# A nanobody against DNA polymerase III subunit epsilon

A lone tryptophan marks the binding site on this target, DNA polymerase III subunit epsilon from Lachnospiraceae. It sits on a strand beside a glutamate-rich helix. All structures and binding effects described here were predicted by computer, and none was measured.

Target sequence, possibly a single domain: MEKNYVAVDLETTGLSAKKDHIIEIGAIQVKNGQIVGKWNKLIDPRVEIPERIERITGITQKMLKGQSYIEEVIGEFYEFCEDLPLLGHNILFDYRFLKKEMENAGLGFEREGIDTLKIARKCMPKGESKTLLNACTYFGIEVRESHRALSDAISAHLLYQEMGRGKQEEYLLAESLQCKVKKDVPATQRQKEYLQKLLNYHRIEDKALMALSRSEISRLTDKIIRQYGRMER

Starting nanobody: QVQLVESGGGLVQAGGSLRLSCAASGITIDNYSMGWYRQAPGKERELVAGIYGRKSITYYADSVKGRFTISRDNAKNTVYLQMNSLKPEDTAVYYCAARDIYDSGLDYWGQGTQVTVSS

The two are predicted to dock like this:
Amino acid sequence: MEKNYVAVDLETTGLSAKKDHIIEIGAIQVKNGQIVGKWNKLIDPRVEIPERIERITGITQKMLKGQSYIEEVIGEFYEFCEDLPLLGHNILFDYRFLKKEMENAGLGFEREGIDTLKIARKCMPKGESKTLLNACTYFGIEVRESHRALSDAISAHLLYQEMGRGKQEEYLLAESLQCKVKKDVPATQRQKEYLQKLLNYHRIEDKALMALSRSEISRLTDKIIRQYGRMER
Amino acid sequence: QVQLVESGGGLVQAGGSLRLSCAASGITIDNYSMGWYRQAPGKERELVAGIYGRKSITYYADSVKGRFTISRDNAKNTVYLQMNSLKPEDTAVYYCAARDIYDSGLDYWGQGTQVTVSS
């Protein structure tokens, strides 16, 4: 079993690291099997969040207003992670979001991972649900609050310790996390000018134009064209 | 007892420079996220610059990039904000803050120092 890692869980506006945004990071640092640090922040995504996400997460638009932006805190979280492996239930999901934000801040973020979902599939019967909540229940772990990032990170850590108790199996070890992440670079001047012309043409005000990345401007431009049409001529 | 004491604020003409200092006691700043925040009348407090942990990863708000520089001297347990090319819109109370990287519920704040930039 690994004894040193960062257990992490994210709450997001959706499932796609390309399209969606982190709204909460919850993490614990574990050294020699013991929790030695905690890191938890709500993150203002600067977009409206779907009502369904508010219901699932318990994180409302009001709670996010006035919170830090991801670029303000991602460097601090990088320091918290050190060079330790990441642990989580379906950790590749969280790693994709984090790697994107780390690369956007100019921080290389190559890590190994420990996937408690993958381990649960080895340790639990075929007919059992492998959700974090059900896996914790199966192993007698009390879950205080679900869908809150810090609580879920702690639960994944406890689940790992229980599933690995007294075992020396290779599937309990950290392994390289692999994903291709397009770096979310600043929008070009040409993109900003085109979007501004499009907004003026349709008489749309957009207060956040200056803060948009290249991929965000592209998505907004496409949305406006789909909804209001292309500029004629 | 943790204290953060800001100094170096004052009145300056547009285009001028100031250097803010934040002397810390009761903590060792090298494991902390150190930040300068500012609050203008009628506005929300905003993070202006941050310097994080032993690797000294920095952050700057877009409004101050290229004009402000955050640094620290661990031997003096002090964080600095060099503010160049000051503008009237930089007028605010500036606060030093420290956050424990390994316990995000522990925030410390200074009392603030006034910076006034006249036209």
């Amino acid at each position: 079993m690994e004894k040193n890692y960062v257990a992490v869980d994210l709450e997001t506006t959706g499932l796609s690291a390309k399209k969606d945004h982190i709204i909460e990071i919850g993490a614990i640092q574990v050294k020699n099997g013991q929790i030695v640090g905690k890191w938890n922040k709500l993150i203002d995504p600067r977009v409206e969040i779907p009502e369904r996400i508010e219901r699932i997460t318990g994180i409302t638009q009001k709670m996010l207003k006035g919170q830090s932006y991801i670029e303000e805190v991602i460097g601090e979280f990088y320091e918290f992670c050190e060079d330790l492996p990441l642990l989580g239930h379906n950790i590749l999901f969280d790693y994709r979001f984090l790697k994107k934000e780390m690369e956007n801040a100019g921080l290389g973020f190559e890590r190994e991972g420990i996937d408690t979902l993958k381990i649960a599939r080895k340790c639990m019967p075929k007919g059992e649900s492998k959700t974090l909540l059900n896996a914790c229940t199966y192993f007698g772990i009390e879950v205080r609050e679900s869908h809150r990032a810090l609580s879920d990170a702690i639960s994944a850590h406890l689940l790992y310790q229980e599933m690995g108790r007294g075992k020396q199996e290779e599937y309990l070890l950290a392994e390289s996390l692999q994903c291709k992440v397009k770096k979310d670079v600043p929008a070009t001047q040409r993109q900003k000018e085109y979007l501004q012309k499009l907004l003026n043409y349709h008489r749309i005000e957009d207060k956040a134009l200056m803060a948009l990345s290249r991929s965000e401007i592209s998505r907004l431009t496409d949305k406006i064209i789909r909804q209001y049409g292309r500029m004629e001529r | 007892q943790v204290q953060l004491v800001e100094s170096g604020g004052g009145l300056v003409q547009a285009g001028g420079s100031l250097r803010l200092s934040c002397a810390a006691s009761g903590i060792t700043i090298d494991n902390y996220s150190m930040g300068w925040y500012r609050q203008a009348p009628g506005k929300e407090r905003e993070l202006v610059a941050g310097i994080y942990g032993r690797k000294s990863i920095t952050y700057y708000a877009d409004s101050v990039k290229g004009r402000f520089t955050i640094s620290r001297d661990n031997a003096k347990n002090t964080v600095y904000l060099q503010m160049n090319s000051l503008k009237p819109e930089d007028t605010a109370v500036y606060y030093c803050a420290a956050r424990d990287i390994y316990d995000s519920g522990l925030d410390y704040w200074g009392q603030g120092t006034q910076v006034t930039v006249s036209s």

Numbering runs sequentially along each chain, without an antibody scheme. Substitutions were always in the nanobody, and each design was built on and compared with the template, the best design so far.

## 1. Lys55→Arg

Lys55, in CDR2, lay against the target's helical Glu79 and hydrogen-bonded to it through the backbone. Arginine was predicted to improve binding, and this design became the template.

Arg55 kept those contacts, packed on the target's Tyr78 and formed salt bridges with Glu79 and Asp83. Its broad guanidinium group probably engaged both carboxylates well enough to offset the target's nearby Arg111.

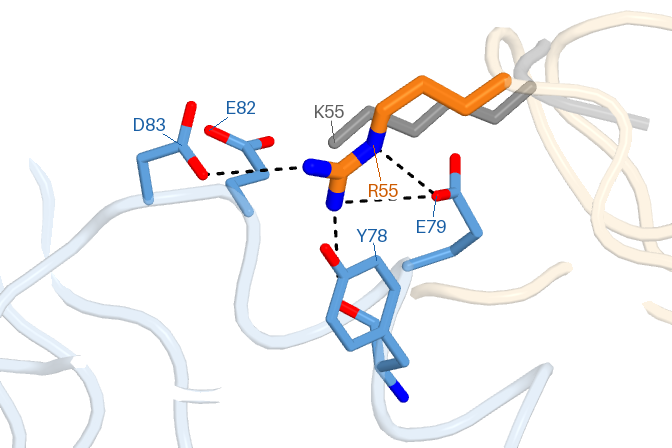
Lys55→Arg beside Tyr78, Glu79, Glu82 and Asp83, with the old side chain gray, the new one orange and target residues blue. Here and below, any dashes link polar atoms that lie close in one sampled model; only those that persist from model to model count as bonds in the text.

## 2. Asp103→Gln

Asp103, in CDR3, only grazed the target's Lys38. The substitution was predicted to be harmless but no help, and the template stayed. Gln103 merely brushed the target's Val36 and Lys38, suggesting a peripheral position.

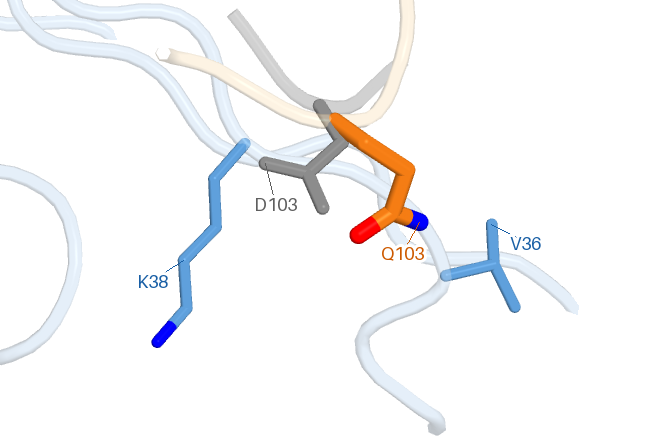
Asp103→Gln near the target's Val36 and Lys38.

## 3. Tyr52→Asn, Arg54→Lys, Arg55→His, Ile57→Trp

These CDR2 residues lined the target's helix. Tyr52 hydrogen-bonded to the Glu72 backbone and covered Gly75 and Glu76, Arg54 bonded to Glu79 through its backbone, Arg55 made its salt bridges, and Ile57 touched Gly75, Tyr78, Glu79 and Leu107.

Predicted affinity decreased sharply, and the design was dropped. No reliable binding arrangement emerged. Lost charge pairing or crowding by tryptophan could have contributed, but neither was tested alone here.

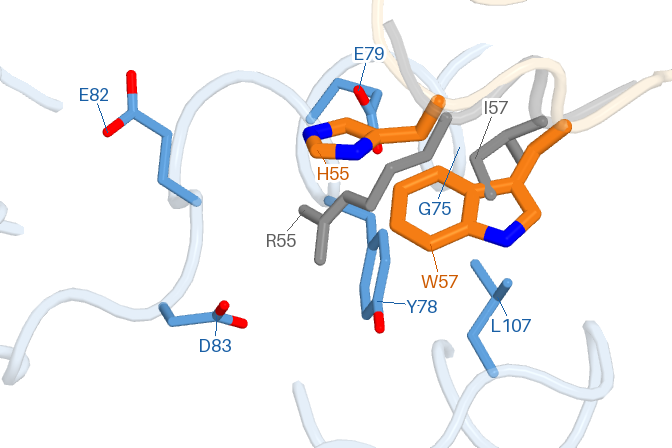
Ile57→Trp and Arg55→His, overlaid on the earlier pose near the target's Gly75, Tyr78, Glu79 and Asp83.

## 4. Arg99→Gly

Arg99, in CDR3, formed a salt bridge with the target's Glu76, close to the like-charged Lys41. Glycine was predicted to be very harmful and was not kept. The model could not place the nanobody confidently, plausibly because an anchoring salt bridge had gone.

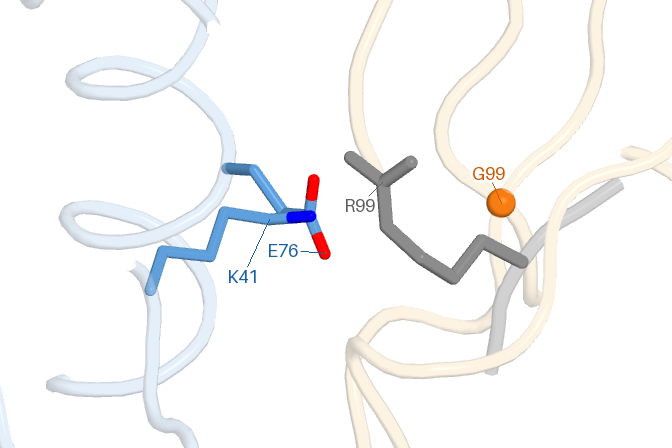
Arg99→Gly near the target's Lys41 and Glu76.

## 5. Tyr102→Gly

Tyr102, in CDR3, rested on the target's Gln29 and Phe80, hydrogen-bonded to Glu82, and paired backbone to backbone with Lys38. This design scored far below the template and was discarded.

Its placement was uncertain. Glycine can still make backbone hydrogen bonds, so lost packing or a floppier loop seemed likelier causes.

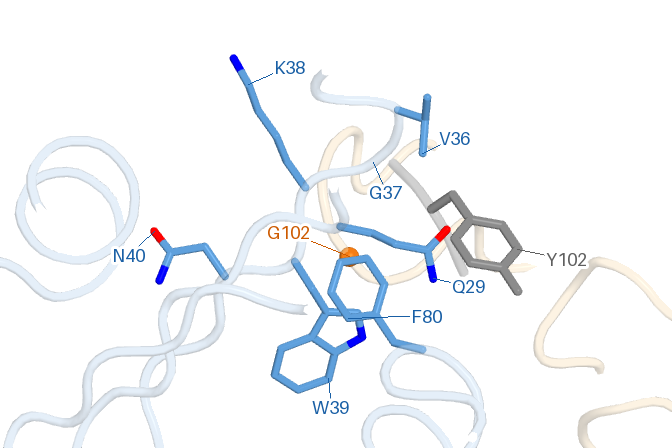
Tyr102→Gly, overlaid on the earlier pose near the target's Gln29, Lys38 and Phe80.

## 6. Arg99→Tyr

Tyrosine replaced the arginine paired with the target's Glu76. It was predicted to impair binding severely, leaving the template unchanged. No dependable pose was found, suggesting that a bulky neutral ring could not stand in for the charged group.

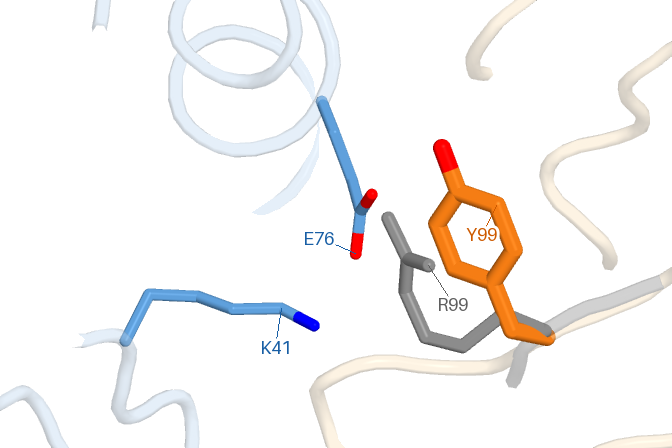
Arg99→Tyr, overlaid on the earlier pose near the target's Lys41 and Glu76.

## 7. Tyr52→Phe, Arg54→Leu, Arg55→Glu, Ser104→Ala

The three CDR2 residues contacted the target's helix as before, while Ser104, in CDR3, touched the target's Trp39 and hydrogen-bonded to the Asn40 backbone. The combination was predicted to diminish binding greatly and was set aside.

The complex could not be modelled with confidence. Two hydroxyls had gone, and Glu55 would have faced an acidic patch, but their separate effects remained unknown.

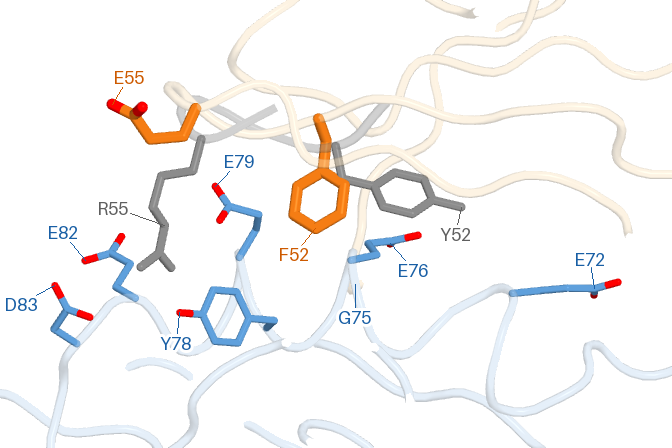
Arg55→Glu and Tyr52→Phe, overlaid on the earlier pose near the target's Glu72, Glu76, Glu79 and Asp83.

## 8. Tyr102→Leu

Leucine replaced the ring that touched the target's Gln29, Phe80 and Glu82. Predicted affinity increased, making this the new template.

Leu102 retained the backbone pairing with the target's Lys38 and packed on Gly37 and Phe80. The Glu82 hydrogen bond disappeared, as did one between the nanobody's Ser33 and the target's Glu76. Together with the glycine result, this suggested that hydrophobic packing mattered here more than the hydroxyl.

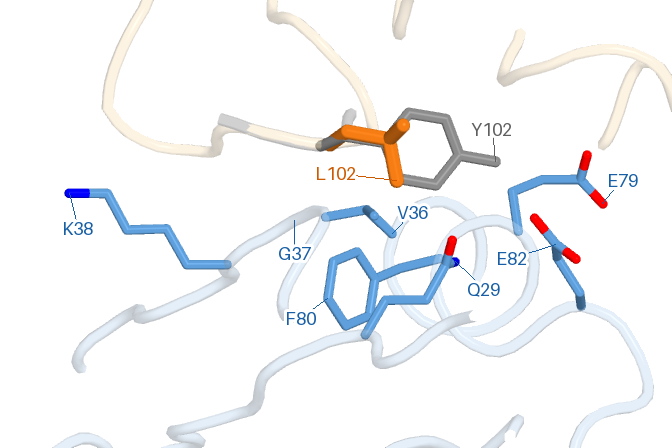
Tyr102→Leu among the target's Gln29, Gly37, Lys38, Phe80 and Glu82.

## 9. Ile57→Pro

Ile57 lay against the target's Gly75, Tyr78, Glu79 and Leu107. Proline scored about level with the template and was not adopted.

Pro57 lost only the Tyr78 contact. Meanwhile, the nanobody's Ser33 regained its hydrogen bond and Arg55 reached the target's Glu82, so gains and losses may have balanced.

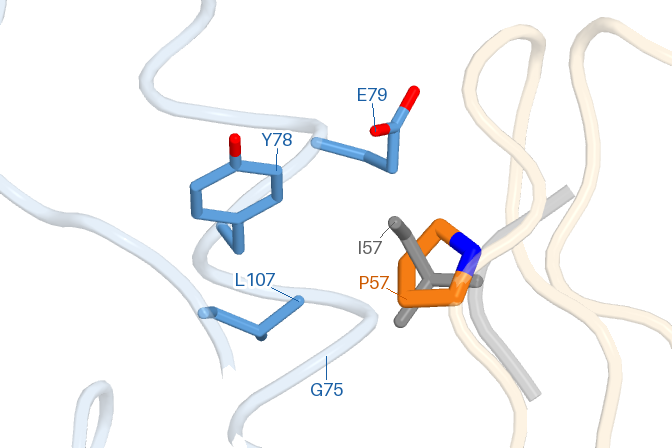
Ile57→Pro against the target's Gly75, Tyr78, Glu79 and Leu107.

## 10. Arg99→Tyr with Leu102 present

In this template, Arg99 paired with the target's Glu76 and also packed on Lys41. Tyrosine was again predicted to be very harmful and was rejected.

Tyr99 scarcely reached either residue. The nanobody's Ile57 and Ile101 also lost contact with the target's Gly75 and Phe80, respectively, as though losing the salt bridge had loosened both loops.

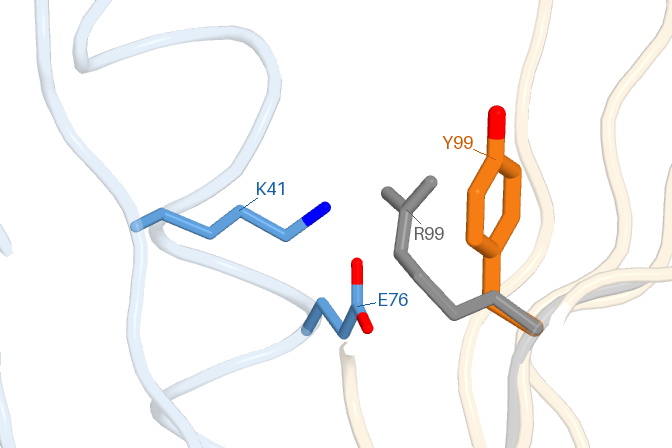
Arg99→Tyr near the target's Lys41 and Glu76, with the old binder overlaid on the new pose.

## 11. Ser104→Glu

Ser104 touched the target's Trp39 and hydrogen-bonded to the backbones of Lys38 and Asn40. With glutamate, predicted affinity decreased steeply, so serine stayed.

No convincing pose remained. A long carboxylate side chain may have fitted poorly against the strand, and it could not donate a hydrogen bond as serine's hydroxyl could.

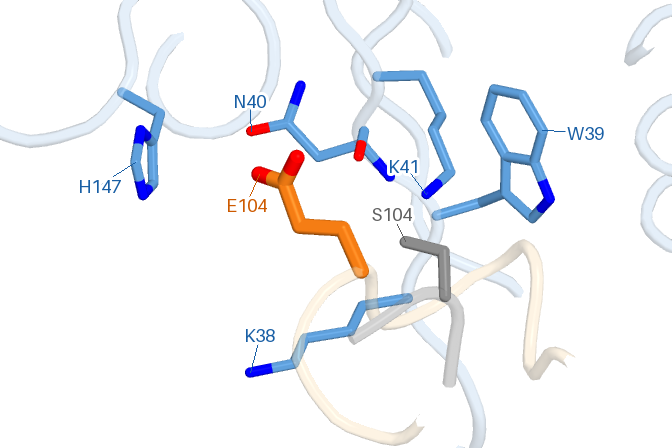
Ser104→Glu, overlaid on the earlier pose near the target's Lys38, Trp39, Asn40 and Lys41.

## 12. Arg99→Lys

This substitution kept a positive charge on the residue paired with the target's Glu76. The design scored far below the template and was dropped.

Its binding arrangement was uncertain. Charge alone was apparently insufficient, and arginine's reach and multiple hydrogen-bond donors may explain why glycine, tyrosine and lysine all fell short.

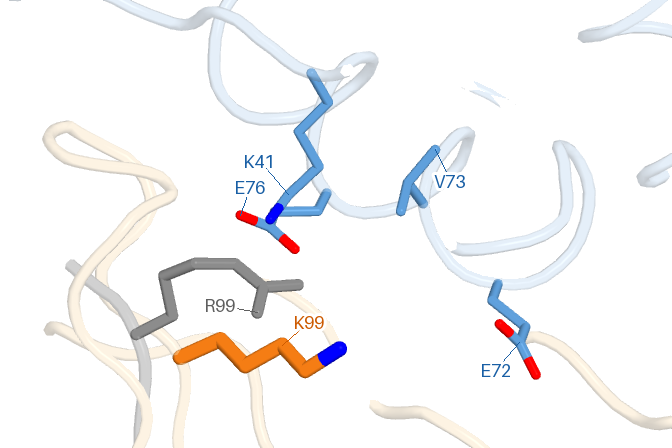
Arg99→Lys near the target's Lys41, Glu72, Val73 and Glu76.

## 13. Ile57→Val

Valine shortened the side chain touching the target's Gly75, Tyr78, Glu79 and Leu107. Predicted affinity was essentially unchanged, and the template stood. Val57 kept all four contacts, so the extra carbon seemed dispensable.

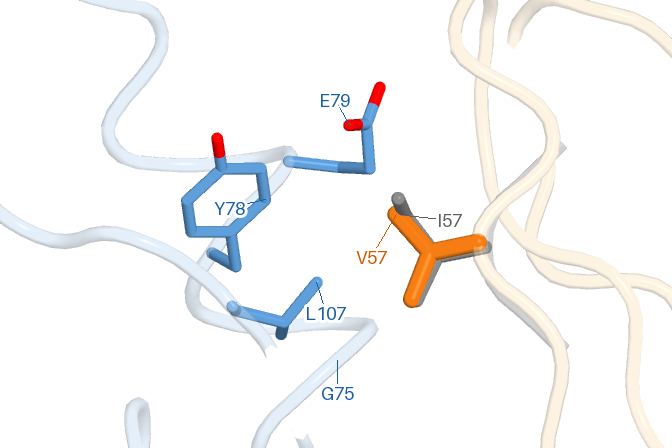
Ile57→Val against the target's Gly75, Tyr78, Glu79 and Leu107.

## 14. Arg55→Gly

Arg55 paired with the target's Glu79 and Asp83, packed on Tyr78 and hydrogen-bonded to its backbone. Glycine was predicted to impair binding and was not retained.

Gly55 only skimmed Glu79, and the nanobody's Ile57 and Ile101 lost packing too. Arginine probably steadied the surrounding interface as well as supplying charge.

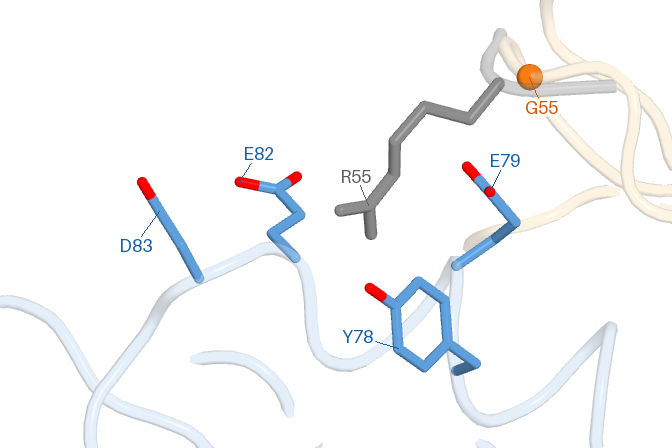
Arg55→Gly near the target's Tyr78, Glu79, Glu82 and Asp83.

## 15. Ser33→Ala, Ile57→Pro, Ser104→Asn, Asp107→Glu

Ser33, in CDR1, touched the target's Glu76, Ile57 lay on the helix, and Ser104 lay along the strand. The nanobody's Asp107, in CDR3, had no steady target contact. Together, the substitutions were predicted to boost binding, and this design became the template.

Ala33 still touched Glu76, Pro57 gave up Tyr78, and Glu107 remained unengaged. Asn104 kept the Trp39 and Asn40 contacts but lost the backbone pairing with Lys38. Elsewhere, Arg55 gained packing on the target's Glu82, while Arg99 and Leu102 lost it on Lys41 and Gly37. These contacts did not explain the gain, and proline alone had been neutral.

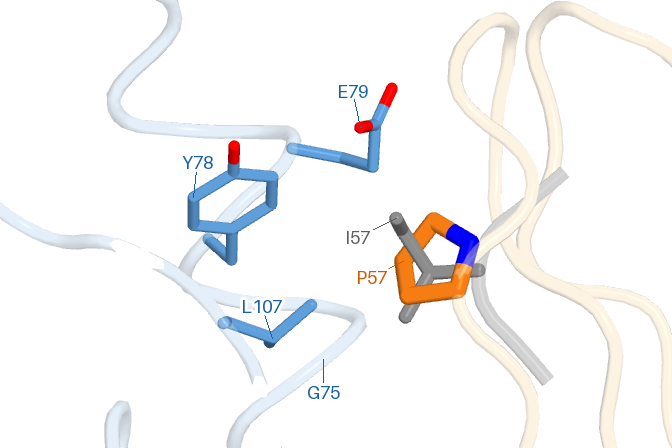
Ile57→Pro beside the target's Gly75, Tyr78, Glu79 and Leu107.

## 16. Ser56→Asp, Arg99→Lys, Asp103→Glu, Asn104→Tyr

Ser56, in CDR2, and Asp103 lightly touched the target's Glu79 and Lys38, respectively. Arg99 held Glu76, and Asn104 contacted Trp39 and Asn40. The set was predicted to diminish binding drastically and was discarded.

No trustworthy pose resulted. Lys99 had been very damaging alone and might have sufficed, leaving the other effects unresolved.

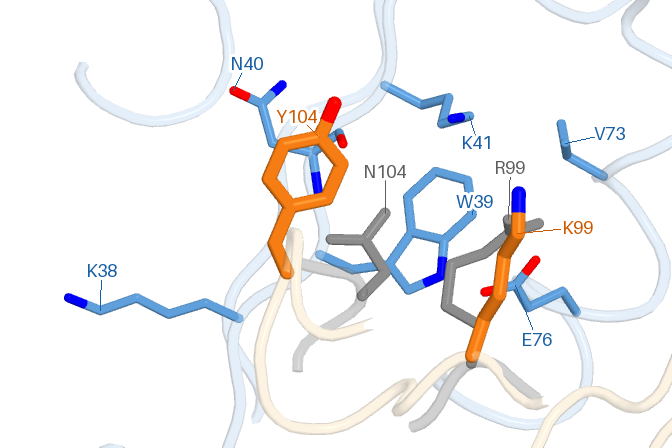
Asn104→Tyr and Arg99→Lys, overlaid on the earlier pose near the target's Trp39, Asn40, Lys41 and Glu76.

## What the predictions favored

Design 15 was the best overall, with a confidently modelled interface and predicted binding far above that of the start. It carried Ser33→Ala, Lys55→Arg, Ile57→Pro, Tyr102→Leu, Ser104→Asn and Asp107→Glu.

Final nanobody: QVQLVESGGGLVQAGGSLRLSCAASGITIDNYAMGWYRQAPGKERELVAGIYGRRSPTYYADSVKGRFTISRDNAKNTVYLQMNSLKPEDTAVYYCAARDILDNGLEYWGQGTQVTVSS

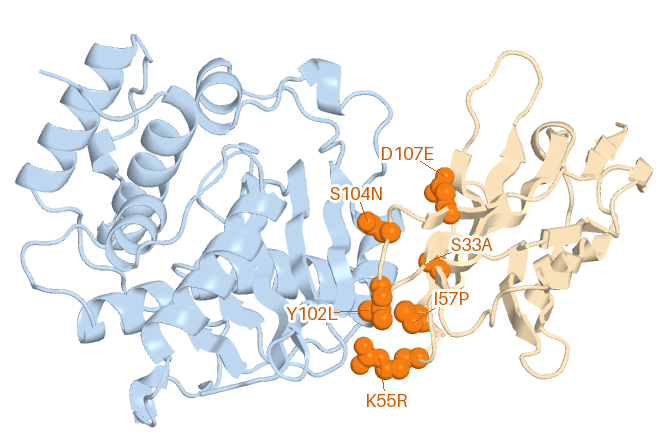
The final complex, with the target pale blue, the binder pale orange and side chains differing from the start as orange spheres.

The predictions favored two nanobody arginines: Arg99 against the target's Glu76, and Arg55 against Glu79 and Asp83. They also favored leucine at nanobody position 102, packed on the target's Phe80 and backbone-paired with Lys38. Compact nonpolar residues suited position 57, and small neutral polar ones suited position 104 beside the target's Trp39 and Asn40. The nanobody's Leu47, Tyr52, Tyr59 and Ile101 supplied further packing on the helix, though none was tested alone.

The predictions argued against replacing Arg99, even with lysine, against glycine at 55 or 102, and against glutamate at 104.